# Fitting a nanobody to succinate dehydrogenase assembly factor 2

Near its N-terminus, succinate dehydrogenase assembly factor 2 from Teredinibacter turnerae presents a helix carrying a tryptophan among arginines, followed by a positively charged loop. This is the surface our binder, a 122-residue nanobody, covers. All structures and binding outcomes here are predictions from a modeled interface, and none has been measured.

Target sequence: MDINRLRWASRRGMLELDLVLLPFLENHFHSLNAEDQRFFETLLECEDQDLFNWFLRKNLPDDENLRRIVTIILSHTGLQDGR

Starting nanobody: EVQLQASGGGFVQPGGSLRLSCAASGSTLSNYGVGWFRQAPGKEREFVSAIASARYPESYYADSVKGRFTISRDNSKNTVYLQMNSLRAEDTATYYCAPKRKGAISLSYAYWGQGTQVTVSS

Folding the sequences together gives this model.
């Protein structure tokens, strides 16, 4: 997958999502295995409302593959809900 | 949903230039990001360039076209352009434009239309 396409797809125009997805793409995507890279690409096809629920409200997805990549992203972002 | 039409393809010698157009009807294109993709015979479609919506005016380029291609938006004409300079034989492909409003780019690929042929040959 072209990294520049991923940059375009990761830029959601919502500050909360951009602060999660863009740093992950730039700093950690390349260290994923091929399967998890494919899950990241699939995740970018999801609606912003689902992404917001998963990352900001931490309501993990039911789909096991999406749940896996969401969990990985959350572990790297260091999200602290005020703590 | 917005319907897009790619045009402006043709035959050109190596080192030449073409400008492709992506025009919308029925909807204001400024609310959409627009991506250019291309497909050579026997190959998968590949990303070429994209411009974000008018509210977030960022441009993106595949490494193979950086410095040679320029994407732009003219909201008064409801059109996105791809200026292609220093063309090479490997740029020969059918070029398509696709809209992006949210994260739904891949689903929109099924409705990319006919595209426009660019042929770079001596």

Residues are numbered sequentially along each chain, with no antibody numbering scheme. The target's helix supplies Asn4, Arg5, Arg7, Trp8 and Ala9, and its loop supplies Arg11, Arg12 and Gly13. A largely acidic stretch, Leu44 to Asp48, lies nearby. The nanobody starts out touching the helix and loop with its framework, CDR2 and CDR3. Every mutation is made in the nanobody, on the running best, which at first is the starting design.

1. From what the model says, Ala50→Ser + Tyr56→Thr likely diminishes binding sharply. In the starting CDR2, Ala50 rests against the target's Trp8, while Tyr56 lies on the target's Gly13 and hydrogen-bonds to its backbone. The variant has no reliable pose, so its contacts are unknown. A hydroxyl may be unwelcome beside the tryptophan ring, or threonine may suit the loop poorly, but the effects cannot be separated. The starting design stays.

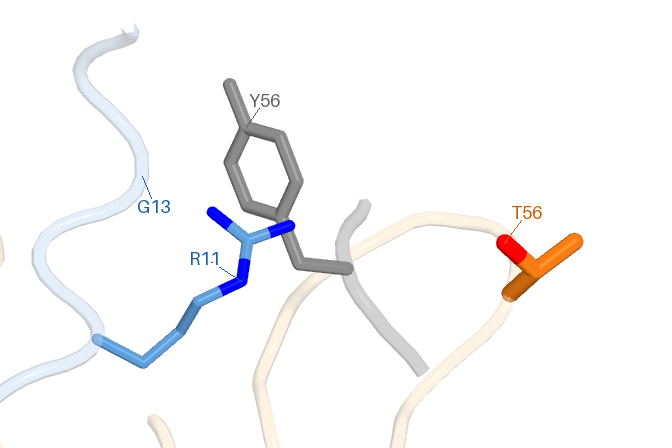
Tyr56→Thr laid onto the earlier pose near Arg11 and Gly13, with the old side chain gray, the new one orange and target residues blue. In every panel, a dashed line is a polar contact in that particular model; the text follows the consensus of the predictions, so the two can differ.

2. The binding call for Ala52→Asp is a predicted gain. Ala52, in CDR2, has no lasting contact with the target, whereas aspartate hydrogen-bonds to the target's Trp8 and forms a salt bridge with its Arg11. A short carboxylate plausibly suits this spot because both the indole NH and the arginine can donate hydrogen bonds to it. Elsewhere, the nanobody's Phe37 and Ile105 pick up packing on the target's Arg5 and Ala9 respectively, while its Glu58 stops packing on Arg11. This variant becomes the running best.

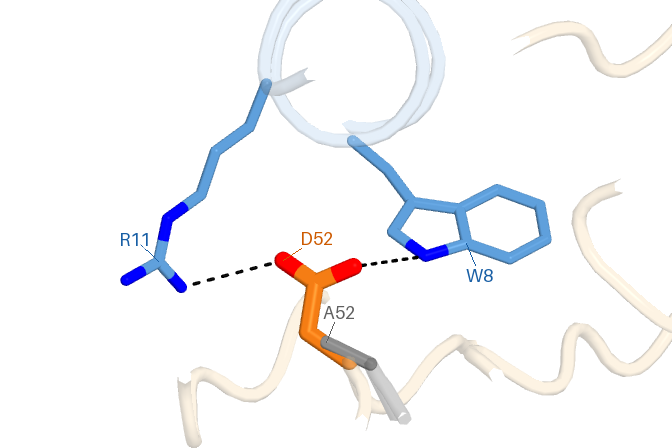
Ala52→Asp with the target's Trp8 and Arg11.

3. Compared with the running best, Lys100→Val + Gly103→Tyr produces far looser predicted binding. In CDR3, Lys100 lies against the target's Trp8 and hydrogen-bonds to the backbone of Trp8 and Arg11, while the backbone of Gly103 bonds to the target's Arg12. The model cannot place the variant with confidence. Valine lacks lysine's reach and amino group, and tyrosine adds a ring where there was no side chain, so either could be responsible. Both are dropped.

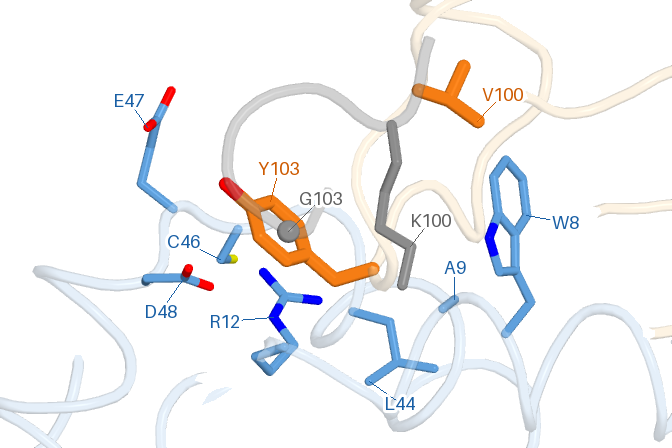
Lys100→Val + Gly103→Tyr laid onto the earlier pose, among the target's Trp8, Ala9, Arg12, Leu44 and Cys46 to Asp48.

4. The model suggests that Tyr56→Phe has little effect on binding. In the running best, Tyr56 touches the target's Gly13 and uses its own backbone to hydrogen-bond to the target's Arg11. Phenylalanine keeps that bond and loses the Gly13 contact, so the hydroxyl appears dispensable. With nothing gained, tyrosine stays.

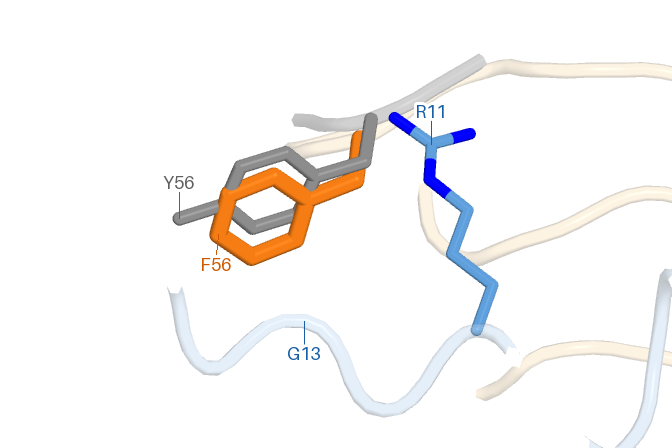
Tyr56→Phe beside the target's Arg11 and Gly13.

5. For Tyr56→Lys, the predicted call is essentially no change. Lysine also keeps the backbone bond to the target's Arg11 and gives up Gly13, and the nanobody's Ala104 comes away from the target's Glu45. Since even the ring can go, this position probably contributes mainly through its backbone. That casts some suspicion on Ala50→Ser in the first variant, though threonine is never tested alone here. The running best is unchanged.

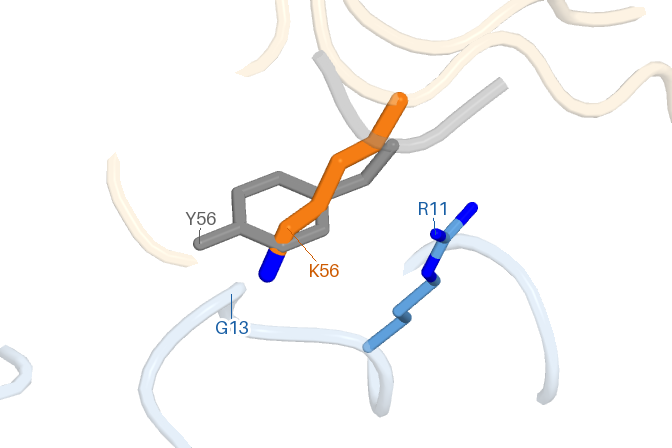
Tyr56→Lys beside the target's Arg11 and Gly13.

6. Set against the running best, Ser106→Thr gives roughly equivalent predicted binding. Ser106 in CDR3 sits against the target's Glu45, but threonine holds no regular contact, and the nanobody's Tyr56 also slips off the target's Gly13. Both contacts seem to be minor. Serine is retained.

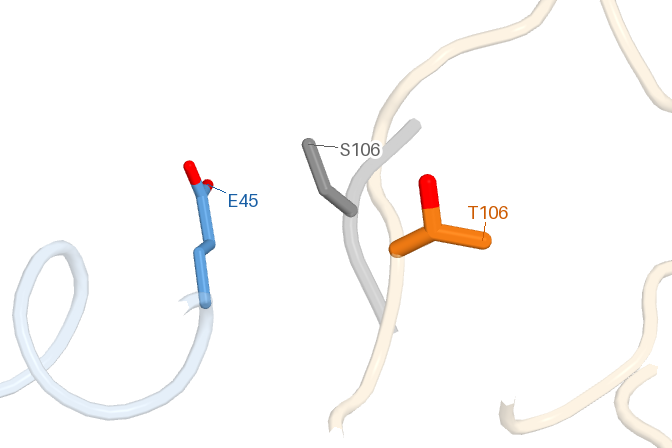
Ser106→Thr near the target's Glu45.

7. According to the model, Gly33→Tyr likely weakens binding a great deal. Gly33 in CDR1 only grazes the target's Trp8, and with tyrosine there, no dependable pose emerges. A light contact need not mean spare room: the missing side chain may be what lets the tryptophan come so close. The mutation is discarded.

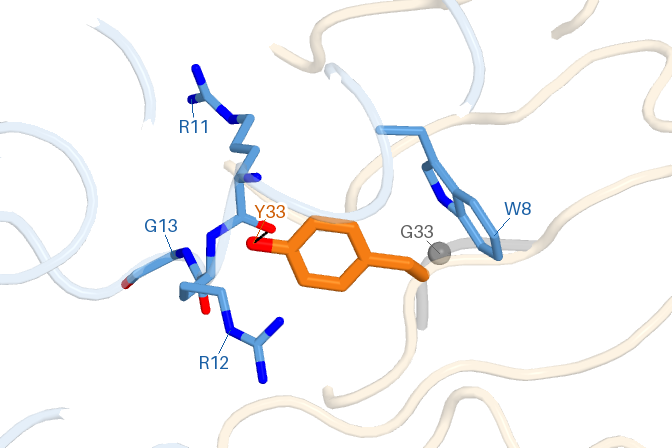
Gly33→Tyr with the target's Trp8, Arg11, Arg12 and Gly13.

8. The call for Gly33→Leu is a large predicted loss. Again, glycine's faint contact with the target's Trp8 gives way to a complex the model cannot settle. An aromatic and an aliphatic side chain fare alike, which points to bulk, or to a backbone shape that needs glycine. Gly33 stays.

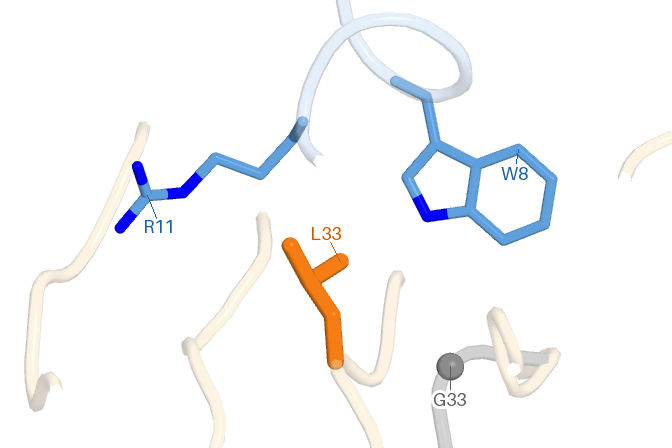
Gly33→Leu with the target's Trp8 and Arg11.

9. Relative to the running best, Gly35→Ser produces looser predicted binding. This CDR1 glycine also just brushes the target's Trp8, and serine packs against it. However, the nanobody's Tyr56, Ala104 and Ile105 lose their packing on the target's Gly13, Glu45 and Ala9 respectively. Even a small side chain here may nudge the tryptophan and unsettle the surrounding fit. Glycine is kept.

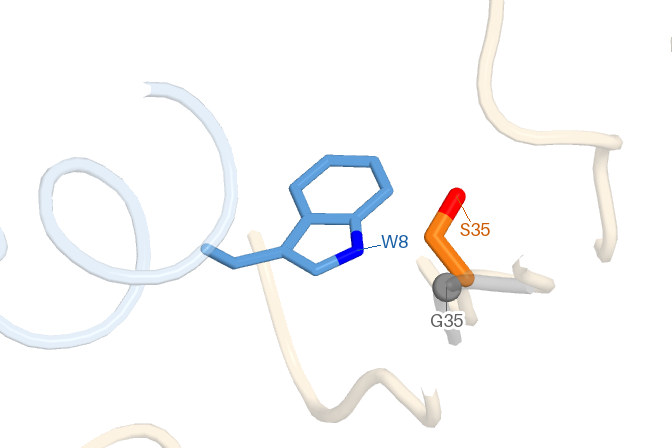
Gly35→Ser next to the target's Trp8.

10. From what the model says, Lys102→Gly + Tyr109→Asp likely enhances binding. In CDR3, Lys102 skims the target's Arg12 and Asp48, and Tyr109 has no stable contact in the running best. Neither replacement makes a steady contact, and the nanobody's Phe37 loses its packing on the target's Arg5, so the contacts do not explain the result. A more negative CDR3 may suit the arginine-rich surface, or glycine may let the loop relax. Neither mutation can be credited alone, and both enter the running best.

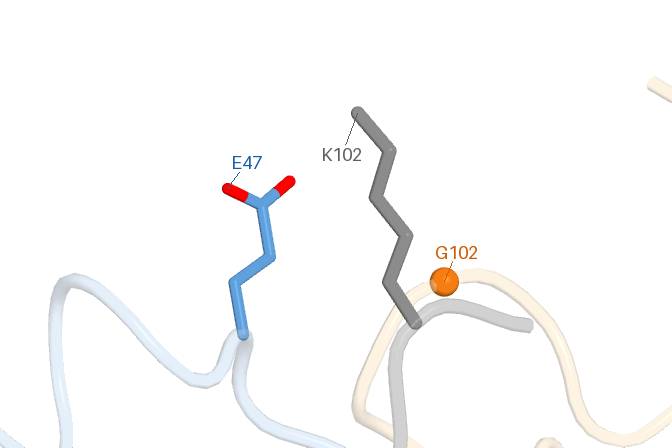
Lys102→Gly, from the paired variant, near the target's Glu47.

11. The modeled binding call for Ile105→Pro is a gain. Isoleucine packs on the target's Ala9, whereas proline lies against its Trp8. The nanobody's Ala104 now covers Ala9 and forms a backbone-to-backbone hydrogen bond with the target's Leu44, and the backbone of the nanobody's Ile51 bonds to Trp8. Proline rings stack well on aromatic side chains, and proline's restricted backbone may hold CDR3 in a shape that seats its neighbor. This is the new running best.

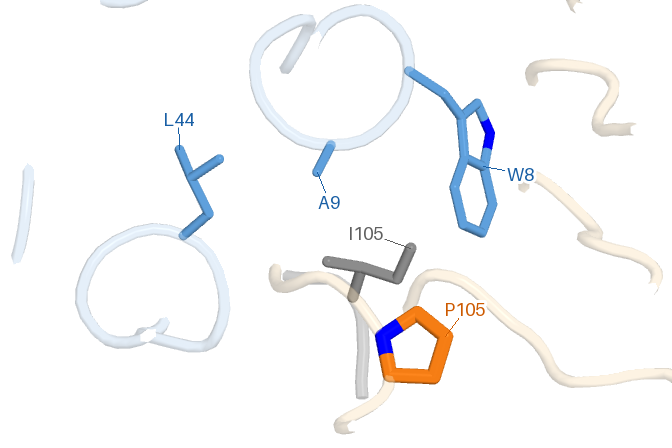
Ile105→Pro with the target's Trp8, Ala9 and Leu44.

12. Compared with the running best, Asp52→Glu + Ala104→Ser is predicted to bind far more loosely. Ser104 preserves alanine's contacts with the target's Ala9 and Leu44. Glu52, however, hardly reaches the target's Trp8 and Arg11, losing aspartate's hydrogen bond and salt bridge. The nanobody's Glu58 pairs with Arg11 instead, and its Tyr56 loses the backbone bond to that arginine. Glutamate's extra carbon probably misplaces the carboxylate, though a cost from serine cannot be excluded. Neither is kept.

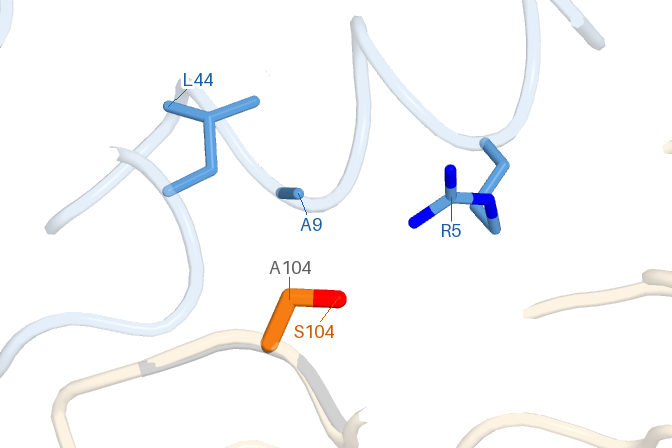
Ala104→Ser, from the paired variant, with the target's Arg5, Ala9 and Leu44.

13. The model indicates that Leu107→Lys likely diminishes binding. Leu107 in CDR3 rests on the target's Arg5, while lysine finds no lasting partner. The nanobody's Gly102 also loses a backbone hydrogen bond to the target's Arg12, and its Ala104 lets go of the target's Ala9 and Leu44. Leucine can lie along an arginine's hydrocarbon stem, whereas lysine brings a like charge that may push the loop away. Leucine stays.

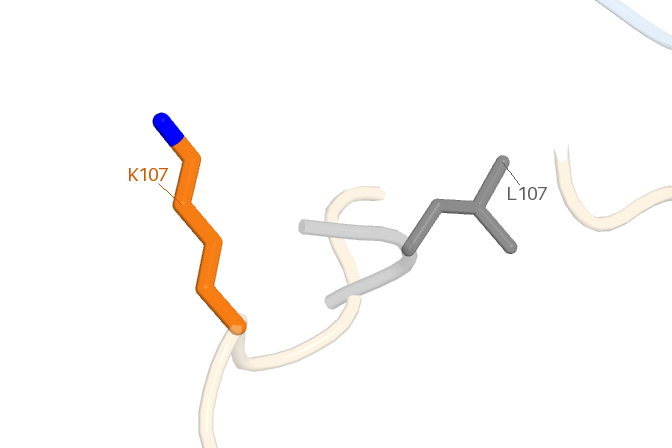
Leu107→Lys with the old binder laid onto the new pose, and no target residue close enough to draw.

14. The call for Glu58→Asp is no real change in predicted binding. Glu58 in CDR2 has only a marginal contact with the target's Arg11. Aspartate forms a salt bridge with it, but the backbone bond from the nanobody's Tyr56 to the same arginine disappears. One interaction seems to be traded for another, and the running best stands.

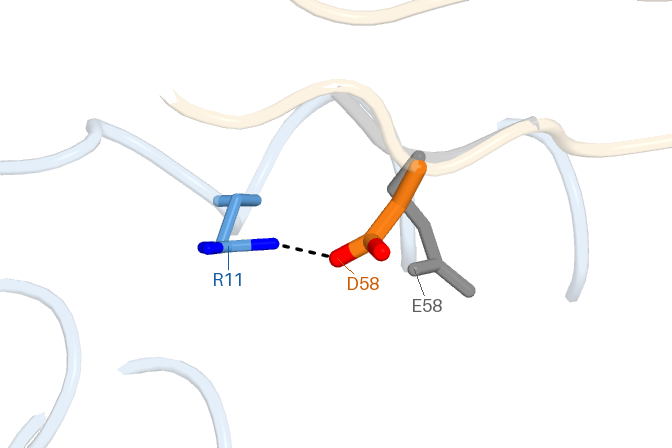
Glu58→Asp beside the target's Arg11.

15. Next to the running best, Leu29→Ile yields about the same predicted binding. Neither residue at this CDR1 position keeps in contact with the target, and swapping similar hydrophobic side chains away from the interface would be expected to matter little. The mutation is not carried forward.

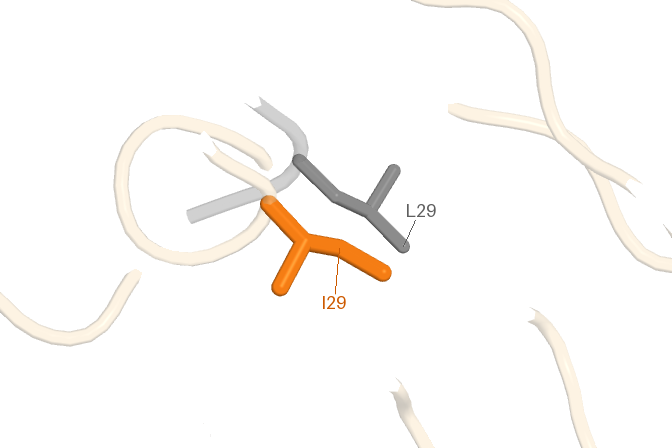
Leu29→Ile, with no target residue close enough to draw.

16. Going by the model, Pro105→Val likely weakens binding. Proline's packing on the target's Trp8 is replaced by a glancing contact with the target's Glu47. The contacts that arrived with proline go too: the nanobody's Ile51 no longer bonds to Trp8, and its Ala104 leaves the target's Ala9 and Leu44. Valine and isoleucine both trail proline, suggesting that ring shape and backbone restraint matter more than hydrophobicity alone. Proline remains.

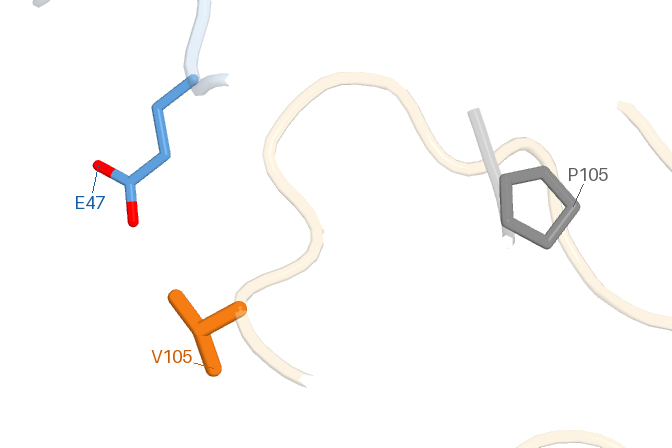
Pro105→Val near the target's Glu47, with the old binder laid onto the new pose.

17. The binding call for Gly102→Leu is a predicted loss. Leucine packs against the target's Arg12 but gives up glycine's backbone hydrogen bond to it. The nanobody's Ala104 also loses the target's Ala9 and Leu44, and its Pro105 comes off the target's Trp8. A bulky side chain here probably reshapes CDR3, which would also fit the earlier gain when lysine was removed, although that variant had a second mutation. Glycine stays.

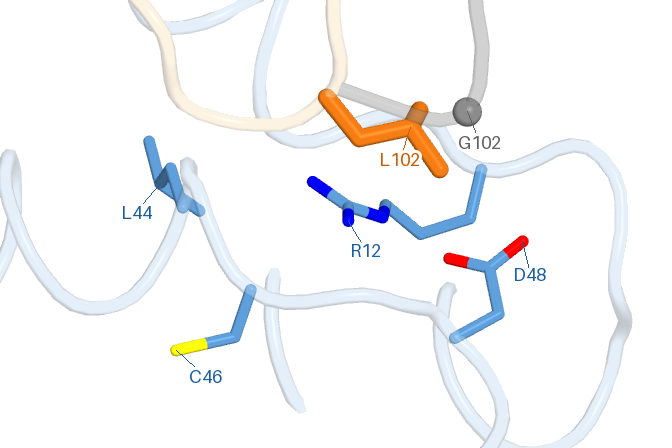
Gly102→Leu with the target's Arg12, Leu44, Cys46 and Asp48, the old binder laid onto the new pose.

The best design overall is variant 11, carrying Ala52→Asp + Lys102→Gly + Ile105→Pro + Tyr109→Asp. It is predicted to bind far better than the starting nanobody, with a confidently modeled interface.

Final nanobody: EVQLQASGGGFVQPGGSLRLSCAASGSTLSNYGVGWFRQAPGKEREFVSAIDSARYPESYYADSVKGRFTISRDNSKNTVYLQMNSLRAEDTATYYCAPKRGGAPSLSDAYWGQGTQVTVSS

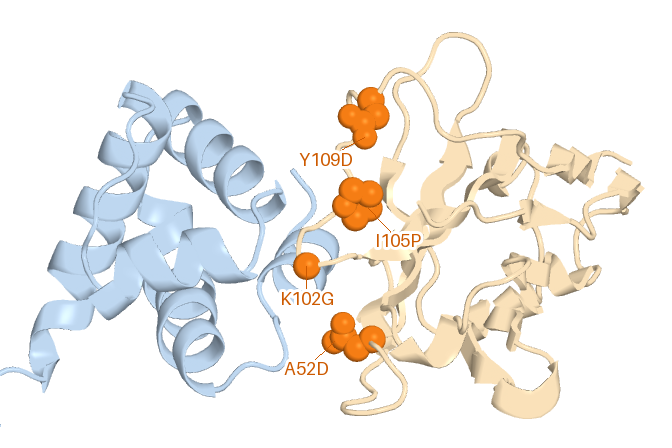
The whole final complex, with the target pale blue, the binder pale orange and side chains that differ from the start as orange spheres.

For this target, the predictions favor a close-fitting pocket around its Trp8. The nanobody lines that pocket with aromatic Phe37 and Tyr60, small Ala50, long Lys100 and rigid Pro105, while glycines at 33 and 35 appear to leave the necessary room. A short acid at 52 links the target's Trp8 and Arg11. The framework's Phe47, Tyr61 and Asp63 meet the start of the target's helix around Asn4, though they were never varied.

In CDR3, the predictions favor glycine at 102 and proline at 105, which seem to let Ala104 reach the target's Ala9 and Leu44, and an uncharged, hydrophobic residue at 107 against the target's Arg5. Nanobody positions 29, 56, 58 and 106 tolerate the single substitutions tried. The changes to avoid are side chains at 33 or 35, bulk at 102, a β-branched residue in place of Pro105, positive charge at 107 and, probably, a longer acid at 52.